A tyrosine on a helix, surrounded by aliphatic side chains and close to an aromatic loop, marked the site examined here. The target was pentatricopeptide repeat-containing protein At1g63150-like isoform X1 from Prosopis cineraria, possibly a single domain of it, and the binder was an 83-residue minibinder. All structures and effects on binding came from computation, and none was measured.

Target sequence: MGCQPGTITLTTLMKGLCINNDIGKALDFYGDLTAKEFQLDVISYGTLVNGLCKTGKTRCAVKLPQNMARGRLKPNLVMYSTIIDGFCKEGLITEASDLFHEMIGHGISPNVVTYNSLINGLCCMYKWLEAAKLFNQMRLKGINPNVCTFNILVDAFCKEGSVTKVEAVVGMMMKYDIKPDVVTYNTLIDEYCWINNVDKSRVV

Starting binder sequence: MSVEDAVERILRRYSRYPFVRPSLREFRRSRRAFRGSSPRRRPNIALNYVLLVFIRFRARFRGGRRASADLRALLRRLRALAA

Here is the predicted structure of the unmutated complex.
């Protein structure tokens, strides 16, 4: 039994509502369809998740992977990662962490982008030890850090003021042969000025 | 002047500080070790050694205005050379 002929039409309408910033109408449409027991496809769920997270309504998206599973559809890495990133950007780090563990429990392996989102969220909440533990976990699982990973850590430990931790991060960059980029240097330049509070030697 | 030469010159400029000398020795050893290797790898190592010098300077001279200005100039020069 394939999708109903209207599945493509439902996806197109859902996408149009999300693109036009009519997320409220998209949610109403979703509610109507589920009340009538229509089966949504993976693309429709993905479109709705993306729209909710983009508009700061990530809490509304958190149940959608579970609803997909009840409809015998398999949530994917992109969907979980989108919601986790949305939670992190909204400062809802506990929810992000819970969902991260949920995706692992469902056999969906996080990638470097997923780890970076959660590490950055933890750092923004001053949870330095938890971020460090997560970084070590990604390494032990064979998921290689990238320049973005190190830029997050450099920024965080500069703001913390921990020279020892910044040295350790740079040592790890050397170990992974990761080239510092413009973001790396801008972070160090900006954070040094910020820590001093009154840098009047700044040069354009 | 190569990026490696510029970095070594900077490390020598600050080598009167005891915490810099180990970094200069490590950098020179690293340059010898990678002599026959990819040129792409050598710039990464050089930039990372200057980052370590910056961090160590900051730790030793917390808020020192002259040292802060010198280190920022070093970082800007390295950013321009790495671009």
């Amino acid at each position: 039994m394939g999708c109903q002929p209207g599945t493509i039409t439902l996806t197109t309408l859902m996408k149009g509502l999300c693109i036009n910033n009519d997320i409220g109408k998209a949610l109403d449409f979703y509610g109507d369809l589920t009340a009538k027991e229509f089966q949504l496809d993976v693309i429709s769920y993905g479109t709705l998740v993306n729209g909710l997270c983009k508009t700061g309504k990530t809490r509304c998206a958190v149940k959608l992977p579970q609803n997909m599973a009840r409809g015998r559809l398999k949530p994917n890495l992109v969907m979980y990662s989108t919601i986790i990133d949305g939670f992190c950007k909204e400062g809802l780090i506990t929810e992000a962490s819970d969902l991260f563990h949920e995706m692992i429990g469902h056999g969906i392996s996080p990638n470097v982008v997923t780890y970076n989102s959660l590490i950055n969220g933890l750092c923004c909440m001053y949870k330095w030890l938890e971020a460090a533990k997560l970084f070590n976990q990604m390494r032990l699982k064979g998921i290689n850090p990238n320049v973005c990973t190190f830029n997050i850590l450099v920024d965080a430990f500069c703001k913390e003021g921990s020279v020892t931790k910044v040295e350790a991060v740079v040592g790890m960059m050397m170990k992974y042969d990761i080239k510092p980029d413009v973001v790396t240097y801008n972070t160090l330049i900006d954070e040094y000025c910020w820590i001093n509070n009154v840098d009047k030697s700044r040069v354009v | 002047m190569s990026v490696e030469d510029a970095v070594e010159r900077i490390l020598r400029r600050y080598s009167r500080y005891p915490f810099v000398r180990p970094s200069l020795r490590e950098f020179r050893r690293s340059r010898r070790a990678f002599r026959g290797s990819s040129p792409r790898r050598r710039p990464n190592i050089a930039l990372n050694y200057v980052l370590l010098v910056f961090i160590r300077f900051r730790a030793r001279f917390r808020g020192g205005r002259r040292a802060s200005a010198d280190l920022r100039a070093l970082l800007r020069r390295l950013r321009a050379l790495a671009a």

Each trial mutated the parent sequence, the best binder up to that point. Residues numbered up to 83 belong to the binder, and higher numbers to the target.

Trial 1 applied I45->R + V50->I + A67->P, in helix 3 and the following loop, to a starting design with no reliable pose from which to read contacts. The mutations were predicted to strengthen binding and were kept. A defined complex emerged, in which I50 packed on target Y185, R45 grazed M174 and P67 made no steady contact. The larger isoleucine may have covered the tyrosine ring better, although no mutation was tested alone.

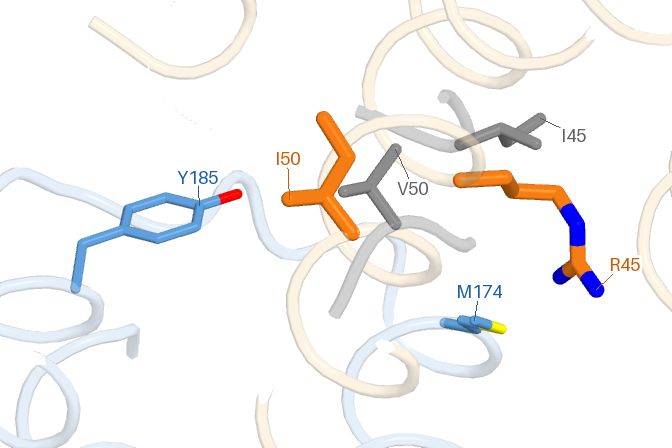
Binder mutations I45->R + V50->I near target M174 and Y185, with old side chains gray, new ones orange and target residues blue. Only one of the repeated predictions is pictured each time, with dashes for its possible hydrogen bonds; the discussion ignores those that don't recur across predictions.

Trial 2 introduced L47->A + F61->Y. In helix 3, L47 had packed on target K179 and P180 and hydrogen-bonded through its backbone to Y185; loop residue F61 had no steady partner. The predicted affinity exceeded that of the parent sequence, and both mutations were retained. A47 preserved the leucine's contacts, suggesting that a methyl group sufficed there, while Y61 remained unengaged. The contacts did not explain the gain.

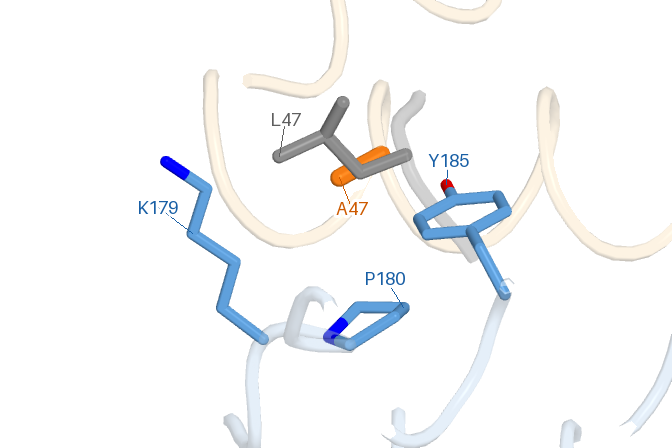
Binder L47->A beside target K179, P180 and Y185.

Trial 3 combined I10->V + L75->K + A83->Q. I10 in helix 1 had no steady target contact, L75 in helix 4 packed on I195, and terminal A83 brushed K179. In the model, the variant looked like a far worse binder than the parent sequence and was discarded. It had no dependable pose. A charge placed against the hydrophobic I195 was a plausible cause, as was altered packing within the binder at position 10.

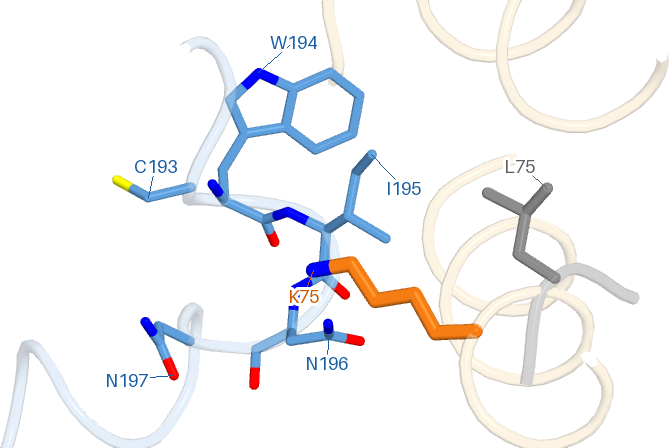
Binder L75->K, laid onto the parent's pose, near target W194, I195 and N196.

Trial 4 tested A47->K + R62->E + A82->S. A47 lay against target K179 and P180 with its backbone bonded to Y185, loop residue R62 lightly touched C158, G161, E191 and Y192, and A82 in helix 4 packed on Y185. The mutations were predicted to weaken binding greatly and were dropped. The complex could no longer be placed with confidence. Lysine near K179 and glutamate near E191 could each have met charge repulsion, and serine made a packing position more polar.

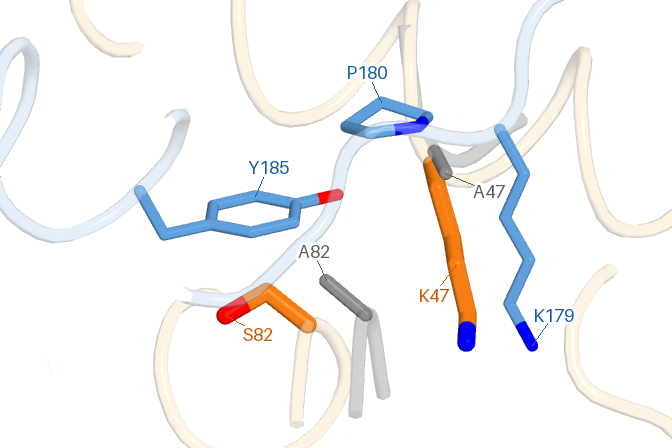
Binder A47->K + A82->S with target K179, P180 and Y185.

Trial 5 made R41->Q + I55->A + A82->E. In helix 3, R41 had formed a salt bridge with target D177 and I55 had packed on V166 and L188, while A82 rested on Y185. The computed affinity trailed far behind that of the parent sequence, which stayed in place. No credible pose remained. The loss of a charge pair, reduced hydrophobic filling and a carboxylate against the tyrosine ring might all have contributed.

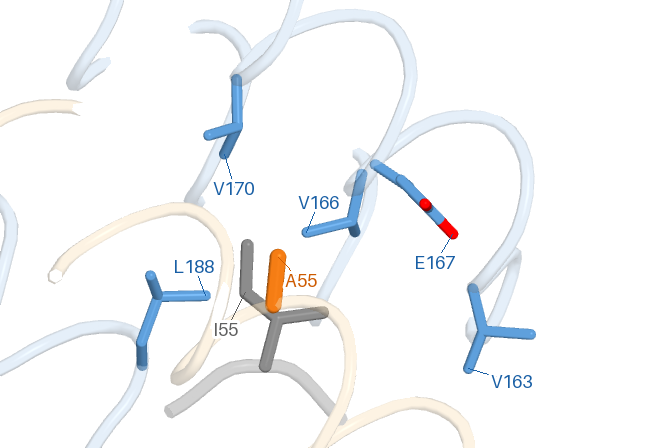
Binder I55->A among target V163, V166, E167, V170 and L188.

Trial 6 was the single mutation R79->L in helix 4, where the arginine had hydrogen-bonded to target N186. The variant looked like a better binder in the prediction and became the parent sequence. L79 packed on Y185, and a salt bridge between binder R40 and target D177 disappeared. Nonpolar cover for the tyrosine was apparently worth more than these polar interactions, which water can readily compete for.

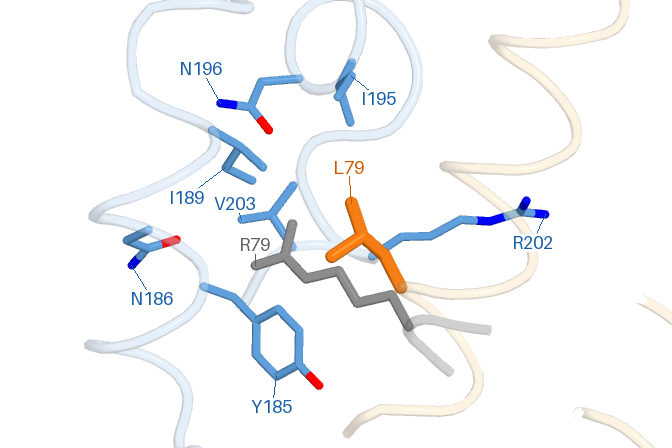
Binder R79->L near target Y185, N186 and I189.

Trial 7 introduced V3->L + A6->E + I55->V. The first two positions, in helix 1, had no steady target contact, whereas I55 packed on V166 and L188. The set was predicted to strengthen binding and was carried forward. L3 and E6 stayed off the interface, and V55 kept the isoleucine's partners. Binder R58 gained packing on L188 and moved its hydrogen bond from the backbone of C158 to that of L188. The shorter valine may have allowed closer seating, but its effect was not separated from the helix 1 changes.

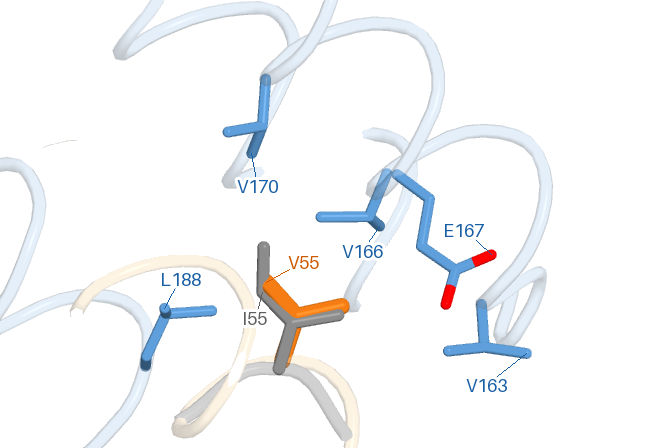
Binder I55->V facing target V166, L188 and their neighbors.

Trial 8 combined I10->L + F27->Y + L75->A. I10 and the helix 2 residue F27 lacked steady target contacts, and L75 packed on W194 in this parent. The modelled affinity trailed that of the parent sequence, so the set was rejected. L10 and Y27 remained unengaged and A75 touched W194 and I195, but binder L79 lost its packing on Y185. Helix 4 may have shifted to accommodate the smaller side chain. As in trial 3, however, positions 10 and 75 had changed together.

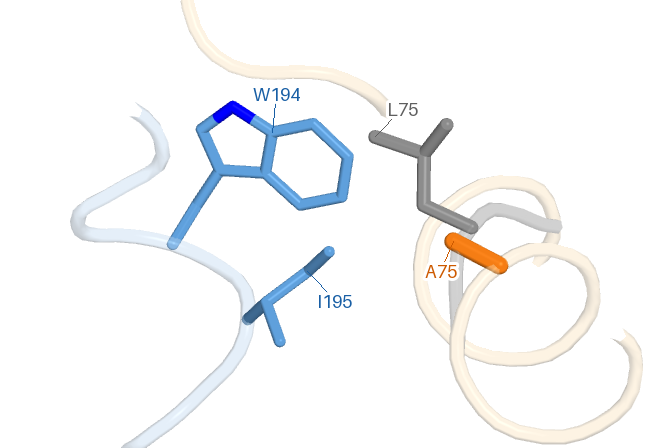
Binder L75->A beside target W194 and I195.

Trial 9 tested A69->P at a helix 4 position with no steady target contact. The variant was predicted to be neither a clearly better nor a clearly worse binder and was not adopted. P69 also made no contact. Proline was probably tolerated because it lay near the start of the helix, where its missing amide hydrogen costs little.

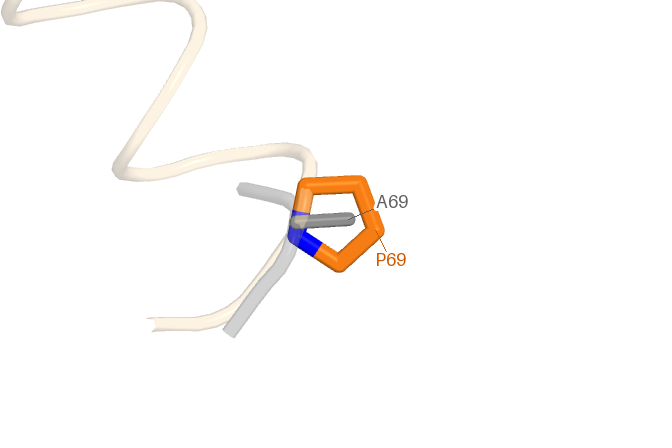
Binder A69->P, with no target residue close enough to be drawn.

Trial 10 made P39->A in the loop before helix 3, where the proline had no steady target partner. The mutation left predicted binding about as it was, and the parent sequence was retained. A39 likewise stayed off the target, suggesting that the interface did not depend on proline's rigidity there.

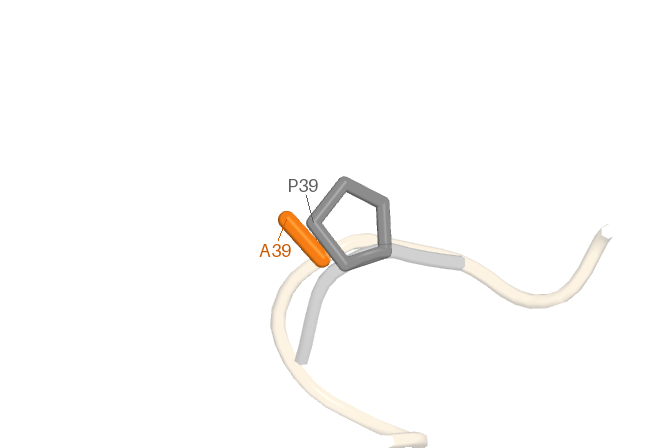
Binder P39->A, with no target residue near enough to show.

Trial 11 paired S30->A + A83->Q, in helix 2 and at the C terminus; neither residue steadily touched the target in this parent. The computed affinity roughly equalled that of the parent sequence, and neither mutation was kept. A30 made no contact and Q83 grazed K179. Binder P43 gained packing on D177 and N44 switched to a backbone hydrogen bond with it, while R45 lost M174 and N48 lost V170. The neutral result made A83->Q an unlikely cause of the decline in trial 3.

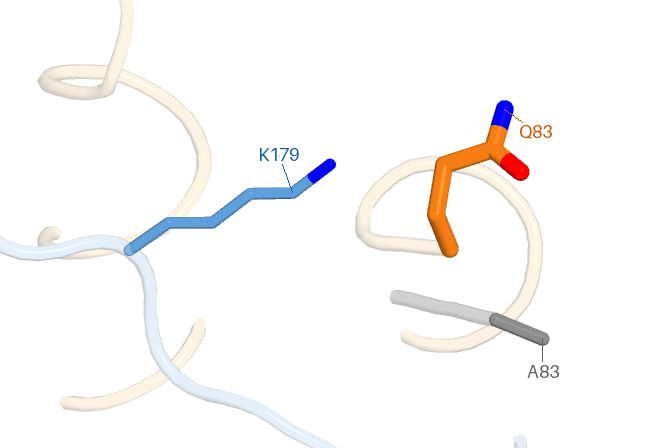
Binder A83->Q next to target K179.

Trial 12 applied R12->E + P39->A + A73->N, in helix 1, a loop and helix 4, all at positions without steady target contacts. The variant looked like a worse binder in the model and was set aside. The new residues also stayed off the target. Binder R42 gained a hydrogen bond to the M174 backbone and N44 packed on I178, but the contacts lost matched those of trial 11 and so did not explain the decline. Since P39->A alone had been neutral, the charge reversal or asparagine's low helix propensity may have unsettled the binder's fold.

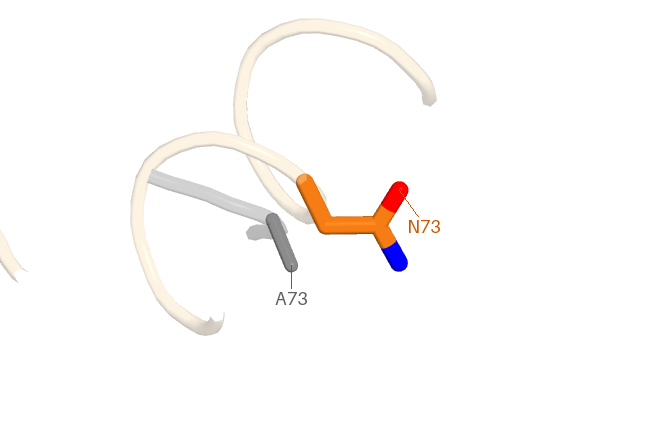
Binder A73->N, with no target residue within drawing range.

Trial 13 was R58->M in helix 3. The arginine had packed on target C158, L188 and Y192, hydrogen-bonded to the L188 backbone and formed a salt bridge with E191. The mutation was predicted to weaken binding and was discarded. M58 retained only the packing on Y192. Further along the helix, binder N48 traded V170 for M173, R45 lost M174 and A47 lost P180. Methionine could mimic arginine's aliphatic stem but not its charged, hydrogen-bonding tip, which this site appeared to need.

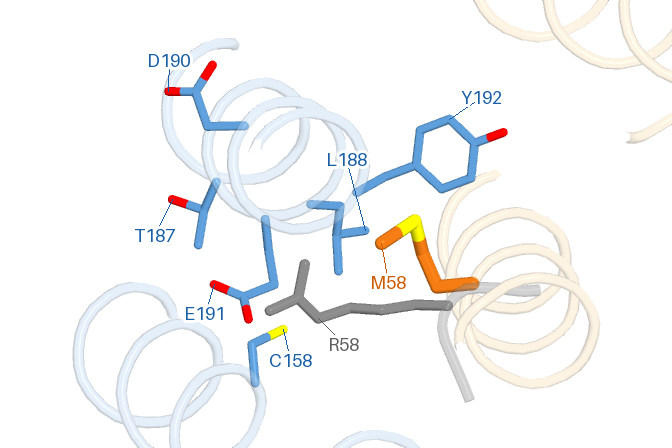
Binder R58->M near target C158, L188, E191 and Y192.

Trial 14 introduced F54->Y + R62->W. F54 in helix 3 had packed on target Y185, L188 and I189, and R62 had hydrogen-bonded to the G161 backbone. The predicted affinity fell far below that of the parent sequence, and the pair was rejected. No trustworthy pose was obtained. A hydroxyl may have been unwelcome in the nonpolar patch, or the bulky indole a poor substitute for arginine. Trial 4 had also replaced R62 and lost the pose, but neither trial isolated that position.

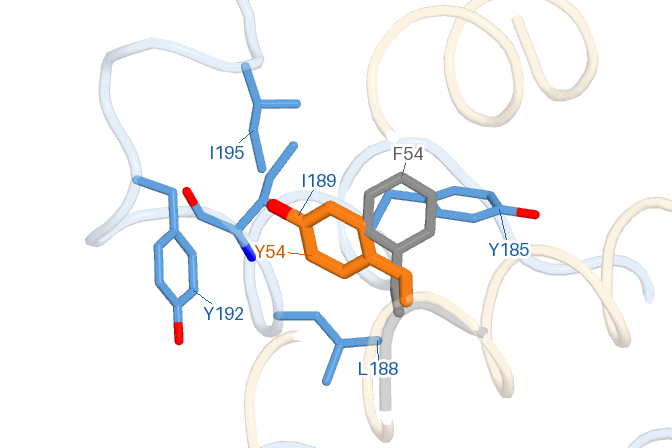
Binder F54->Y, laid onto the parent's pose, among target Y185, L188, I189, Y192 and I195.

Trial 15 combined L11->F + L51->A + F54->L. L11 in helix 1 had no steady target contact. L51 in helix 3 reached across V170, M173, P180, T184, Y185 and L188, and F54 packed on Y185, L188 and I189. The variant looked like a worse binder by computation and was not kept. F11 stayed unengaged and L54 preserved the phenylalanine's contacts, but A51 touched only V170. Binder N44 lost its hold on D177 and K179, although R45 gained a hydrogen bond to the M174 backbone and L75 packed on I195. An underfilled pocket at position 51 was the likeliest explanation.

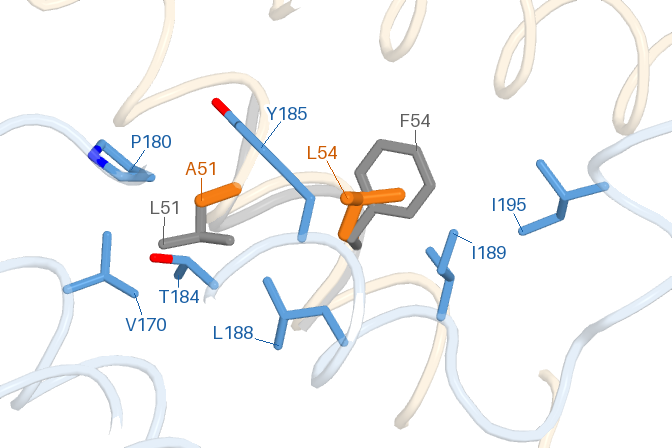
Binder L51->A + F54->L against target V170, P180, T184, Y185, L188 and I189.

The best design was therefore that of trial 7, carrying V3->L + A6->E + I45->R + L47->A + V50->I + I55->V + F61->Y + A67->P + R79->L. It had a confidently modelled interface and was predicted to bind far better than the starting design.

Final binder sequence: MSLEDEVERILRRYSRYPFVRPSLREFRRSRRAFRGSSPRRRPNRAANYILLVFVRFRARYRGGRRPSADLRALLRRLLALAA

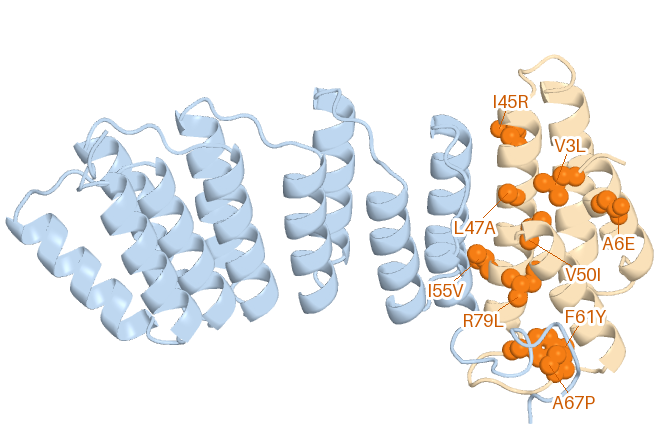
The final complex, with the target pale blue, the binder pale orange and side chains differing from the start shown as orange spheres.

Overall, the predictions favored a hydrophobic helix 3 face laid across target V166, V170, M174, Y185 and L188. This called for a full-sized aliphatic residue at binder position 51, a nonpolar ring at 54 and a branched residue such as valine at 55, with I50, L79 and A82 enclosing Y185 and alanine sufficing at 47. Binder F57, P67 and L75 covered target W194. At the rim, the favored design used polar side chains: binder R58 with target E191 and the L188 backbone, R56 with E167, R62 with the G161 backbone, and R41 and N44 with D177. The support was most direct for leucine at 79 and arginine at 58, the interface positions mutated alone. With less certainty, the predictions argued against alanine at 51, 55 or 75, lysine at 47 or 75, polar groups at 54 or 82, and replacing R62.